Antibody Fv variants against a Mesorhizobium HEPN domain protein

The binder covered a largely helical surface of the pEK499-p136 HEPN domain-containing protein from Mesorhizobium, where nonpolar side chains lay among acidic and basic ones. All structures and binding changes described here were predicted by computation, and none was observed experimentally.

Target sequence: MGDESAPEPNMRDLMAPVAYVLLHWGWLEEEVRARIKAIEPDRQLSEQSVWVHWREVEPGACQRIRTNIEMLVDVRNCLAHGLCGANADPRSGNEPHVVCHAGASQRHFNISELEQVADALHVARNAVRDGRI

Starting Fv: VH: QITLKESGPTLVKPTQTLTLTCTFSGFSLSTRSLSVSWIRQPPGKALEWLASILIFDITANNPSLKSRLTVTKDTSKNQVVLTMTNMDPVDTATYYCARVGIKRLTYSLKIIWGQGTLVTVSS VL: DIQMTQSPSSLSTSVGDRVTITCRASQDISKYLAWYQQKPGKAPKLLIYAANTLQSGVASRFSGSGSGTDFTFTISSLQPEDVATYFCQQYNYYTWTFGQGTKLEIK

This is the structural model for those sequences.
């Protein structure tokens, strides 16, 4: 019996920010798509990622954004391709966290870190939208 | 007990650059990912968000202030620094730093304000 | 950016009266809205977050309601210590904005 008088985070509370990171990544890609279309309205965007298209259309801006968000991309890729564990057991003594493969090692992300990544992806989206690249 | 304290000059001349430092006590910037925000309040007027620094040093700046603002983090000194260029008398305000946590699923906000520092911009 | 329009700008009423202050957001902000109390010379004090959730340690006479664009802050029975400026803040992603404040006075 802990001294808890408020709800502890559960598995749903942990999985929600995982989903928000992926969703904010999708919104960032939609903003990149919109910027490509504003520059080259007739460009066909199917068949390849928007990042390949953006590199061709606006290589300097694309490179600066990708460099700035490199660590956010790493987190998103871990969640999308390497997610291998989750722990939200309040009796474990650990904050709720997910576990991801990153090459030969593992990375851990708690709720606070995941929410910050989602917020930072949104900031990157705004930089693309506003031309502050 | 987590506390924040703003420090820096109280008087700045027009066109000068303002540098304010937010120093954390009771918590380490190197041990957890945090959002730290700078917010100002001109005398008798509404609060205005200036900038935030997030995970991996990603920064967001108020678009109305454009490139005047720079926010950096110094984990060795447990400090967040705001730099604001080309000060003008209309920038006279109390400047606050704040530690901010948002939980999106529950819409919750946790915020710890510094005490604030008045900066007067005058010839 | 999301504009927060707060009303009224000032309010003078009697101890024991019900006080109602409103904020309107220019865009849907869901429940990402906070209410603050600020007394002269002090940092803002968070009273309510998530539109209707009372911050720990805050008196139960304070309450909030709303979602989307229209939000209401209420003091059920005004006390002398409630003389202050009250304002809302949206904290959706992207850009935080604050209401201009309501100066609350006792007649």
């Amino acid at each position: 019996m802990g001294d808890e008088s408020a709800p502890e985070p559960n598995m749903r509370d942990l999985m929600a920010p995982v989903a928000y990171v992926l969703l904010h990544w999708g919104w960032l890609e939609e903003e990149v798509r919109a910027r490509i279309k504003a520059i080259e309205p007739d460009r066909q965007l199917s068949e390849q990622s928007v990042w390949v298209h953006w590199r061709e259309v606006e290589p300097g801006a694309c490179q600066r954004i990708r460099t700035n968000i490199e660590m956010l991309v790493d987190v998103r890729n871990c969640l999308a391709h390497g997610l291998c564990g989750a722990n939200a057991d309040p009796r474990s003594g650990n904050e709720p966290h997910v576990v991801c493969h990153a090459g030969a090692s593992q990375r851990h992300f708690n709720i606070s870190e995941l929410e910050q990544v989602a917020d930072a992806l949104h900031v990157a989206r705004n930089a693309v939208r506003d031309g502050r690249i | 007990q987590i506390t924040l304290k703003e420090s820096g000059p109280t008087l700045v001349k027009p066109t000068q650059t303002l540098t304010l430092t937010c120093t954390f006590s009771g918590f380490s910037l190197s041990t957890r990912s945090l959002s730290v925000s700078w917010i100002r309040q001109p005398p008798g007027k509404a609060l205005e968000w200036l900038a935030s620094i997030l995970i991996f040093d990603i920064t967001a700046n108020n678009p109305s202030l454009k490139s005047r603002l720079t926010v950096t983090k110094d984990t060795s000194k447990n400090q967040v620094v705001l730099t604001m260029t080309n000060m003008d008398p209309v920038d006279t305000a109390t400047y606050y730093c704040a530690r901010v946590g948002i939980k999106r699923l529950t819409y919750s906000l946790k915020i710890i304000w510094g005490q604030g520092t008045l900066v007067t911009v005058s010839s | 950016d999301i504009q927060m329009t707060q009303s009224p700008s000032s309010l003078s009423t009697s101890v024991g009266d019900r006080v109602t202050i409103t904020c309107r957001a220019s865009q849907d902000i869901s429940k990402y809205l906070a209410w603050y109390q600020q007394k002269p010379g002090k940092a803002p004090k968070l009273l309510i977050y998530a539109a209707n959730t009372l911050q720990s340690g805050v008196a139960s006479r304070f309450s909030g309601s709303g979602s989307g664009t229209d939000f209401t802050f209420t003091i059920s029975s005004l006390q002398p210590e409630d003389v202050a400026t009250y304002f809302c803040q949206q904290y959706n992603y992207y850009t935080w904005t604050f209401g201009q404040g309501t100066k609350l006075e006792i007649k």

Numbering runs sequentially along each chain rather than by an antibody scheme. Binder residues are marked heavy or light. Each variant was made from the template, meaning the best design up to that point.

Heavy R32H + heavy L34N + light Y93N changed two CDR-H1 residues with little or no target contact and a CDR-L3 tyrosine that rested against target H122. Compared with the starting template, the variant showed essentially no change in predicted affinity and was set aside. Light N93 only grazed target H122, suggesting that the ring contact had contributed little.

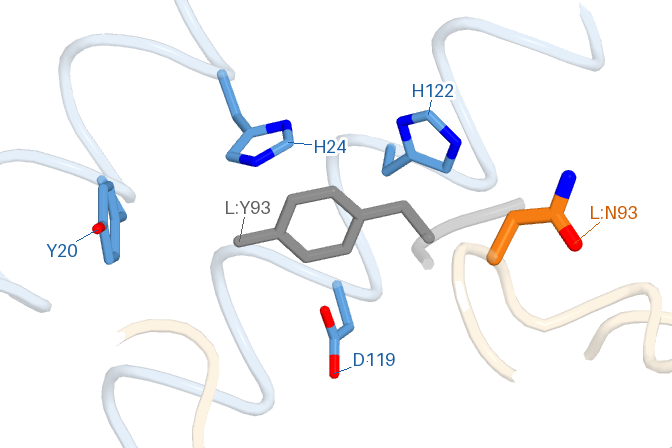
Light Y93N beside target Y20, H24, D119 and H122, with the old side chain gray, the new one orange and target residues blue. Throughout, dashed lines are the polar contacts of just the one model drawn; the description keeps to bonds found in a majority of the models.

Heavy S33T + heavy K103L replaced a CDR-H1 serine that brushed target S112, E113 and Q116, and a CDR-H3 lysine lying against target E115. The predicted binding outlook was positive, and this became the template. In a shifted pose, heavy T33 settled against target S112 and E113 and made a backbone hydrogen bond with Q116. Heavy L103 met target S112, while heavy R104 and L105 gained contacts. A closer fit of both loops may explain the gain, though neither mutation was tested alone.

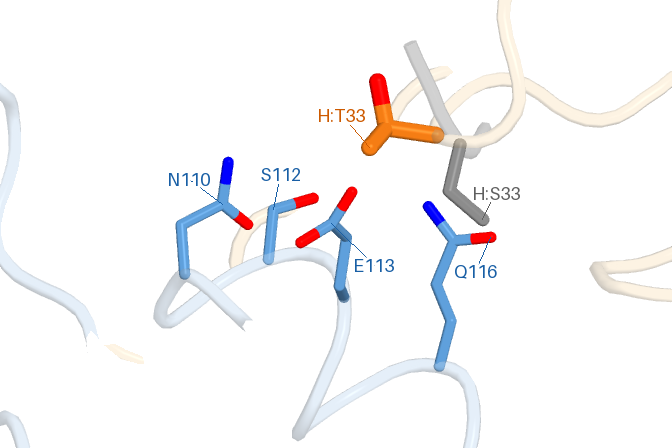
Heavy S33T with target N110, S112, E113 and Q116.

Heavy L34S + heavy I58H altered a leucine at the edge of target Q116 and a CDR-H2 isoleucine seated against target N68, L72 and A120. The pair greatly weakened predicted binding and was dropped. Heavy H58 kept those neighbors and hydrogen-bonded to target N68, but heavy S34 had no stable contact and heavy T33 lost its packing. Placing a polar ring against nonpolar residues, or loosening CDR-H1, could have outweighed the new bond.

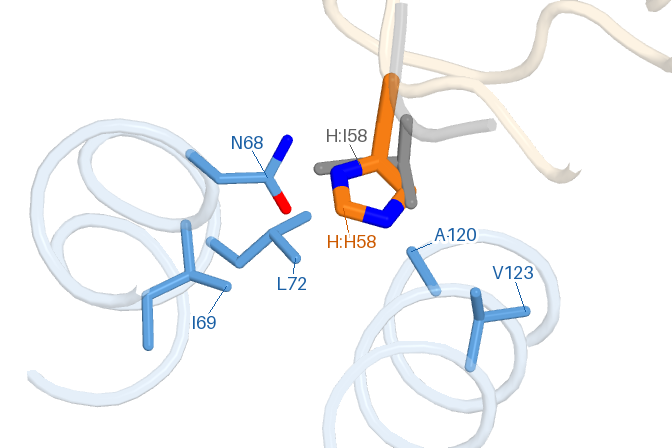
Heavy I58H with target N68, I69, L72, A120 and V123.

Heavy I55H + heavy L103R replaced an isoleucine against target Q116 and V117 and the leucine against target S112. The takeaway was that modelled binding deteriorated sharply, so the template stayed. The pose moved, and heavy R103 formed a salt bridge with target E115. Heavy H55 contacted target E113 and Q116 but left V117, and heavy T33 again lost its packing. The added charge pair apparently could not make up for the disturbed fit.

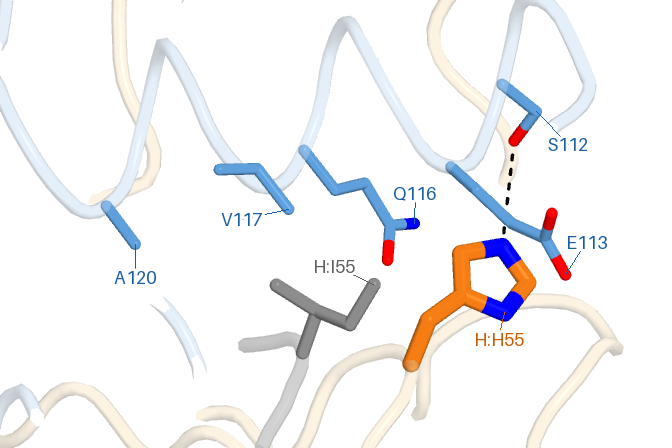
Heavy I55H with target S112, E113, Q116, V117 and A120.

Heavy F56N + heavy R104Y removed a phenyl ring from the nonpolar patch of target M71, L72 and V75, along with an arginine that contacted target E115 and formed a salt bridge with D119. The complex was predicted to form far less readily, and the variant was discarded. No reliable pose emerged, so the new contacts were unknown. Losing a hydrophobic anchor and a charge pair together was a plausible cause.

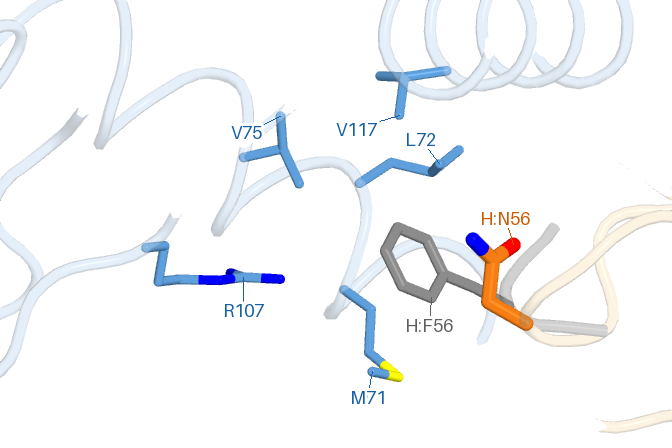
Heavy F56N, overlaid on the template's pose, with target M71, L72, V75, R107 and V117.

Light N52M + light Y94F changed a CDR-L2 residue with no lasting target contact and a tyrosine against target D119. Relative to the template, computed affinity was about unchanged, and neither mutation was kept. Light M52 found no steady partner, while light F94 leaned on target V123, perhaps trading one modest contact for another.

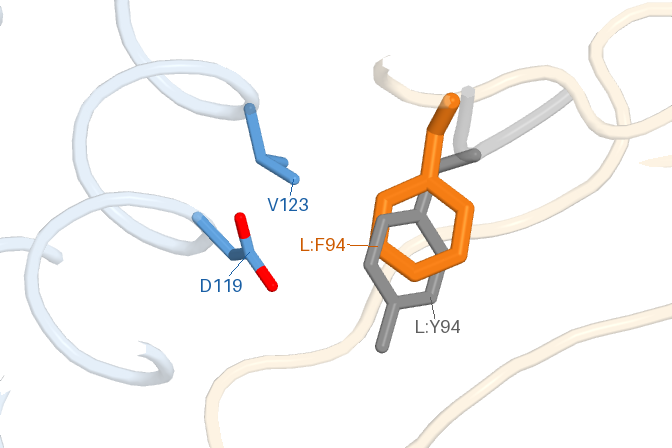
Light Y94F with target D119 and V123.

Heavy L103S + heavy L105R replaced two CDR-H3 leucines. The first touched target S112, and the second touched target P9 and D13 and made a backbone hydrogen bond with E115. The computed outlook for binding was favorable, making this the template. Heavy R105 preserved the leucine's contacts and added a hydrogen bond to the backbone of target P7. Heavy S103 only skimmed target E115, and heavy L54 gained contact with target D119 and A120. Polar side chains probably suited this acidic neighborhood better, although their separate contributions were unresolved.

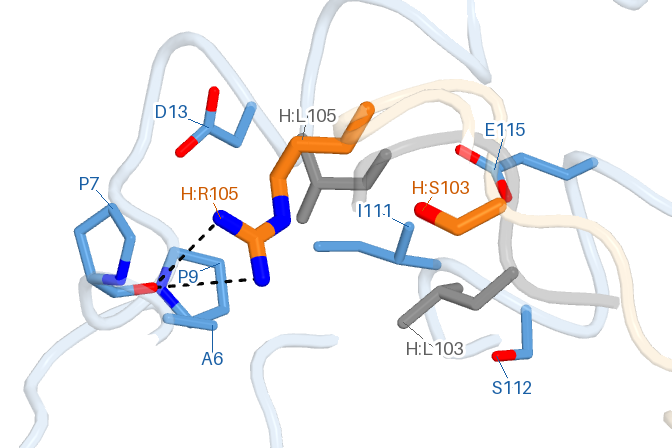
Heavy L103S + heavy L105R with target P7, P9, D13, S112 and E115.

Heavy T59F + heavy R104N changed a threonine that lightly touched target V123 and the arginine paired with target D119. These mutations severely weakened modelled binding and were not retained. Heavy F59 remained peripheral. Heavy N104 kept its contacts with target E115 but offered D119 only a hydrogen bond. The missing salt bridge was a likely cause, though heavy L54 and I58 also lost contacts.

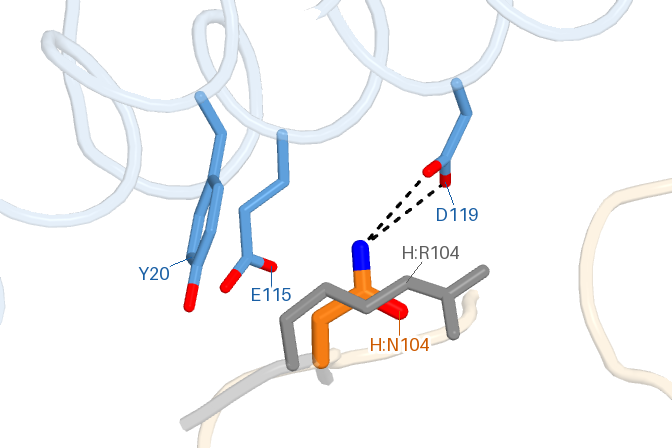
Heavy R104N with target Y20, E115 and D119.

Heavy F56W + heavy A60T + heavy S103N altered the ring on target M71, L72 and V75, an alanine against target V123, and the serine near target E115. The upshot was a steep fall in predicted binding, leaving the template in place. Heavy W56 reached target F109 and E113 but left L72, and heavy L54 and I55 lost contacts. Heavy T60 still met target V123, and heavy N103 made only glancing contacts. The larger ring may have unseated CDR-H2, a cost that a new salt bridge from heavy R105 to target D13 did not appear to offset.

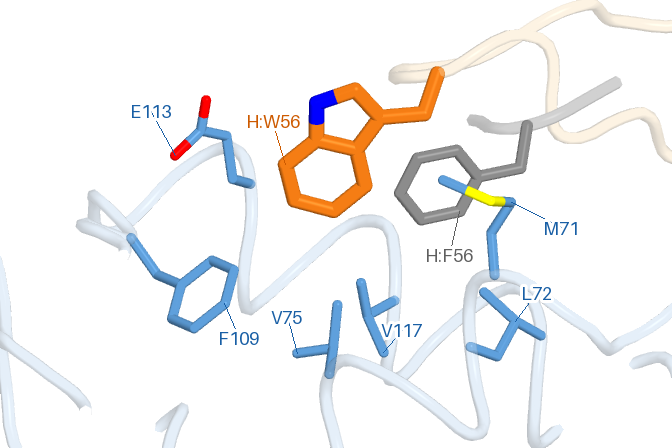
Heavy F56W with target M71, L72, V75, F109, E113 and V117.

Heavy T33S + light Y93D + light T95P changed the threonine against target S112 and E113, the tyrosine then against target H24 and H122, and a threonine without a steady partner. The complex was expected to form more readily, and this became the template. The pose shifted, with light D93 forming a salt bridge to target R129, light P95 brushing target R132 and heavy S33 brushing target Q116. Heavy R32 engaged target F109, E113 and Q116, while CDR-H2 gave up some contacts. The benefit may have come from this overall reseating.

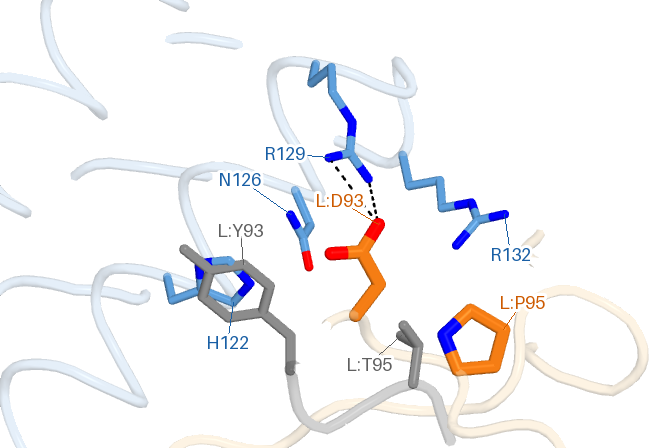
Light Y93D + light T95P with target H122, N126, R129 and R132, the earlier binder overlaid on the variant's pose.

Heavy I102Y + heavy S103N replaced an isoleucine that grazed target E115 and D119 and the serine, now hydrogen-bonded to target E115. Against the template, the variant showed a large loss of predicted affinity and was rejected. Heavy Y102 hydrogen-bonded to target D119 and heavy N103 to target E115, but heavy R104 and R105 lost their salt bridges to those same acids. The neutral newcomers seemed to displace more valuable charged partners.

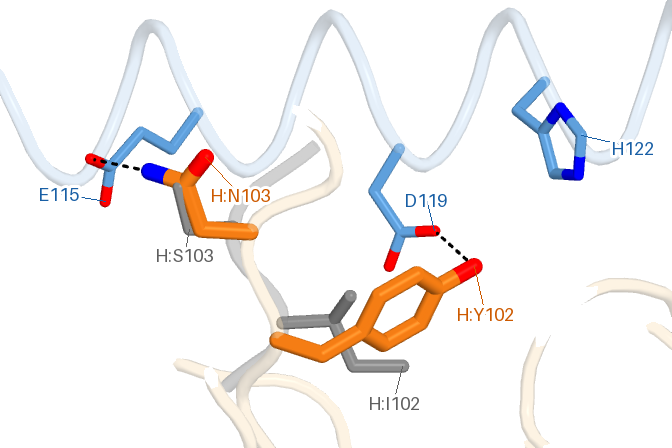
Heavy I102Y + heavy S103N with target E115, D119 and H122.

Heavy I102V + light D93Y trimmed that same lightly engaged isoleucine and removed the aspartate paired with target R129. The predicted binding outlook was neutral, and the template stood. Heavy V102 still grazed target E115 and D119, and light Y93 lay against target N126 and R129. Packing apparently could stand in for this salt bridge, which argued against crediting the earlier gain to the aspartate alone.

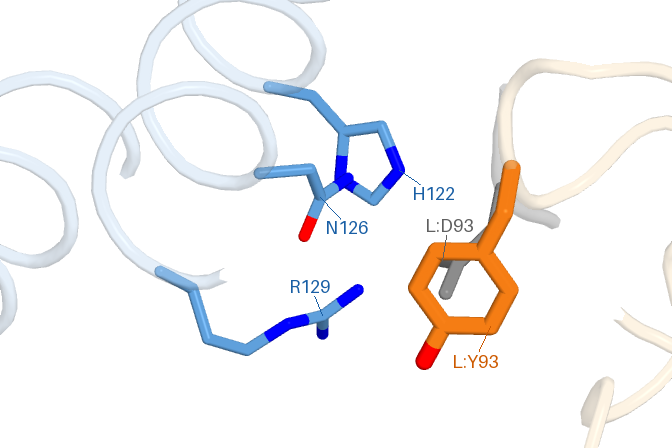
Light D93Y with target H122, N126 and R129.

Heavy F56Q + heavy R105H replaced the ring on the nonpolar patch and an arginine that now lay along target A16, P17 and Y20 while pairing with E115. The combination weakened computed binding greatly and was not carried forward. Heavy Q56 held only target M71. Heavy H105 kept the packing without the salt bridge, as expected of a mostly uncharged side chain, and heavy R32 lost contacts. Both reduced nonpolar coverage and lost charge probably mattered.

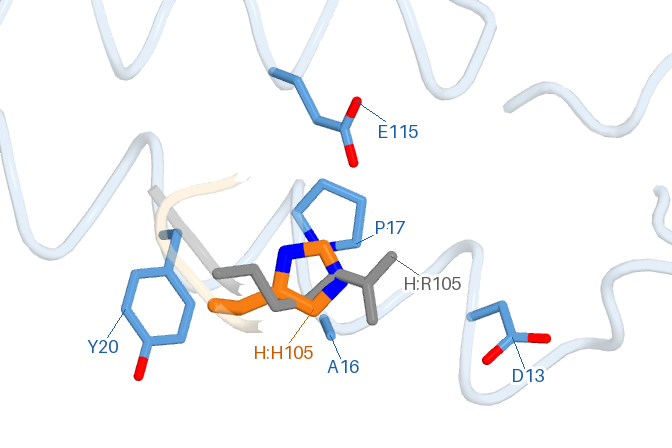
Heavy R105H with target D13, A16, P17, Y20 and E115.

Heavy F56V + heavy R105W + light D93H changed those same two heavy residues plus the partner of target R129. In short, predicted binding deteriorated badly, and the template was retained. Heavy V56 reached only target M71, and heavy W105 touched target A16 and Y20 with no charge to offer E115. Light H93 hydrogen-bonded to target N126, R129 and D130, which seemingly could not compensate.

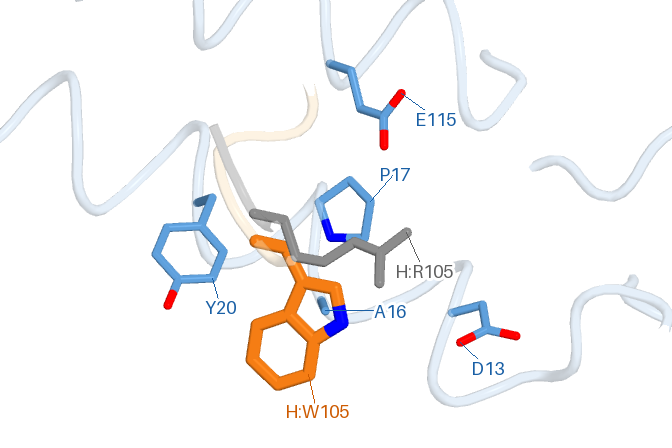
Heavy R105W with target D13, A16, P17, Y20 and E115.

The best design overall was the template produced by heavy T33S + light Y93D + light T95P, with far better predicted binding than the start and a confidently modelled interface. Since heavy position 33 had returned to serine, its net mutations were heavy K103S + heavy L105R + light Y93D + light T95P.

Best design: VH: QITLKESGPTLVKPTQTLTLTCTFSGFSLSTRSLSVSWIRQPPGKALEWLASILIFDITANNPSLKSRLTVTKDTSKNQVVLTMTNMDPVDTATYYCARVGISRRTYSLKIIWGQGTLVTVSS VL: DIQMTQSPSSLSTSVGDRVTITCRASQDISKYLAWYQQKPGKAPKLLIYAANTLQSGVASRFSGSGSGTDFTFTISSLQPEDVATYFCQQYNDYPWTFGQGTKLEIK

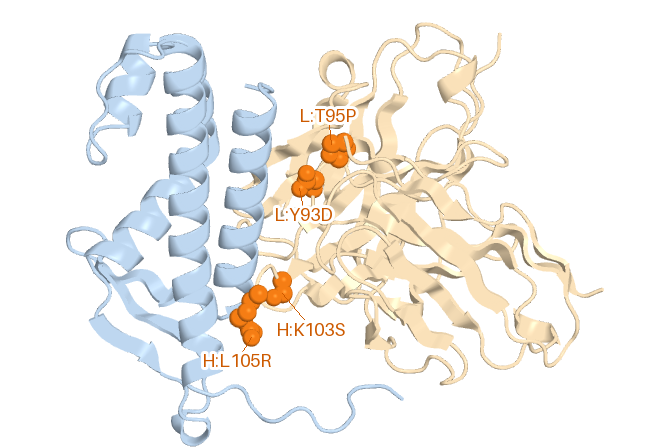
The whole final complex, with the target pale blue, the binder pale orange and side chains that differ from the start shown as orange spheres.

The predictions favored a nonpolar CDR-H2, with phenylalanine at heavy 56 covering target M71, L72 and V75, and isoleucines at heavy 55 and 58 against target V117 and L72. In CDR-H3 they favored arginines at heavy 104 and 105 for target D119 and E115, beside a small serine at heavy 103 and isoleucine or valine at heavy 102. Heavy R32 added contacts around target F109 and E113. The light chain was more tolerant, accepting aspartate or tyrosine at light 93 near target R129. The changes to avoid, each judged only in combination with others, were polar, smaller or bulkier replacements for heavy F56, histidine at heavy 55 or 58, and anything that removed the CDR-H3 arginines or crowded them away from their acidic partners.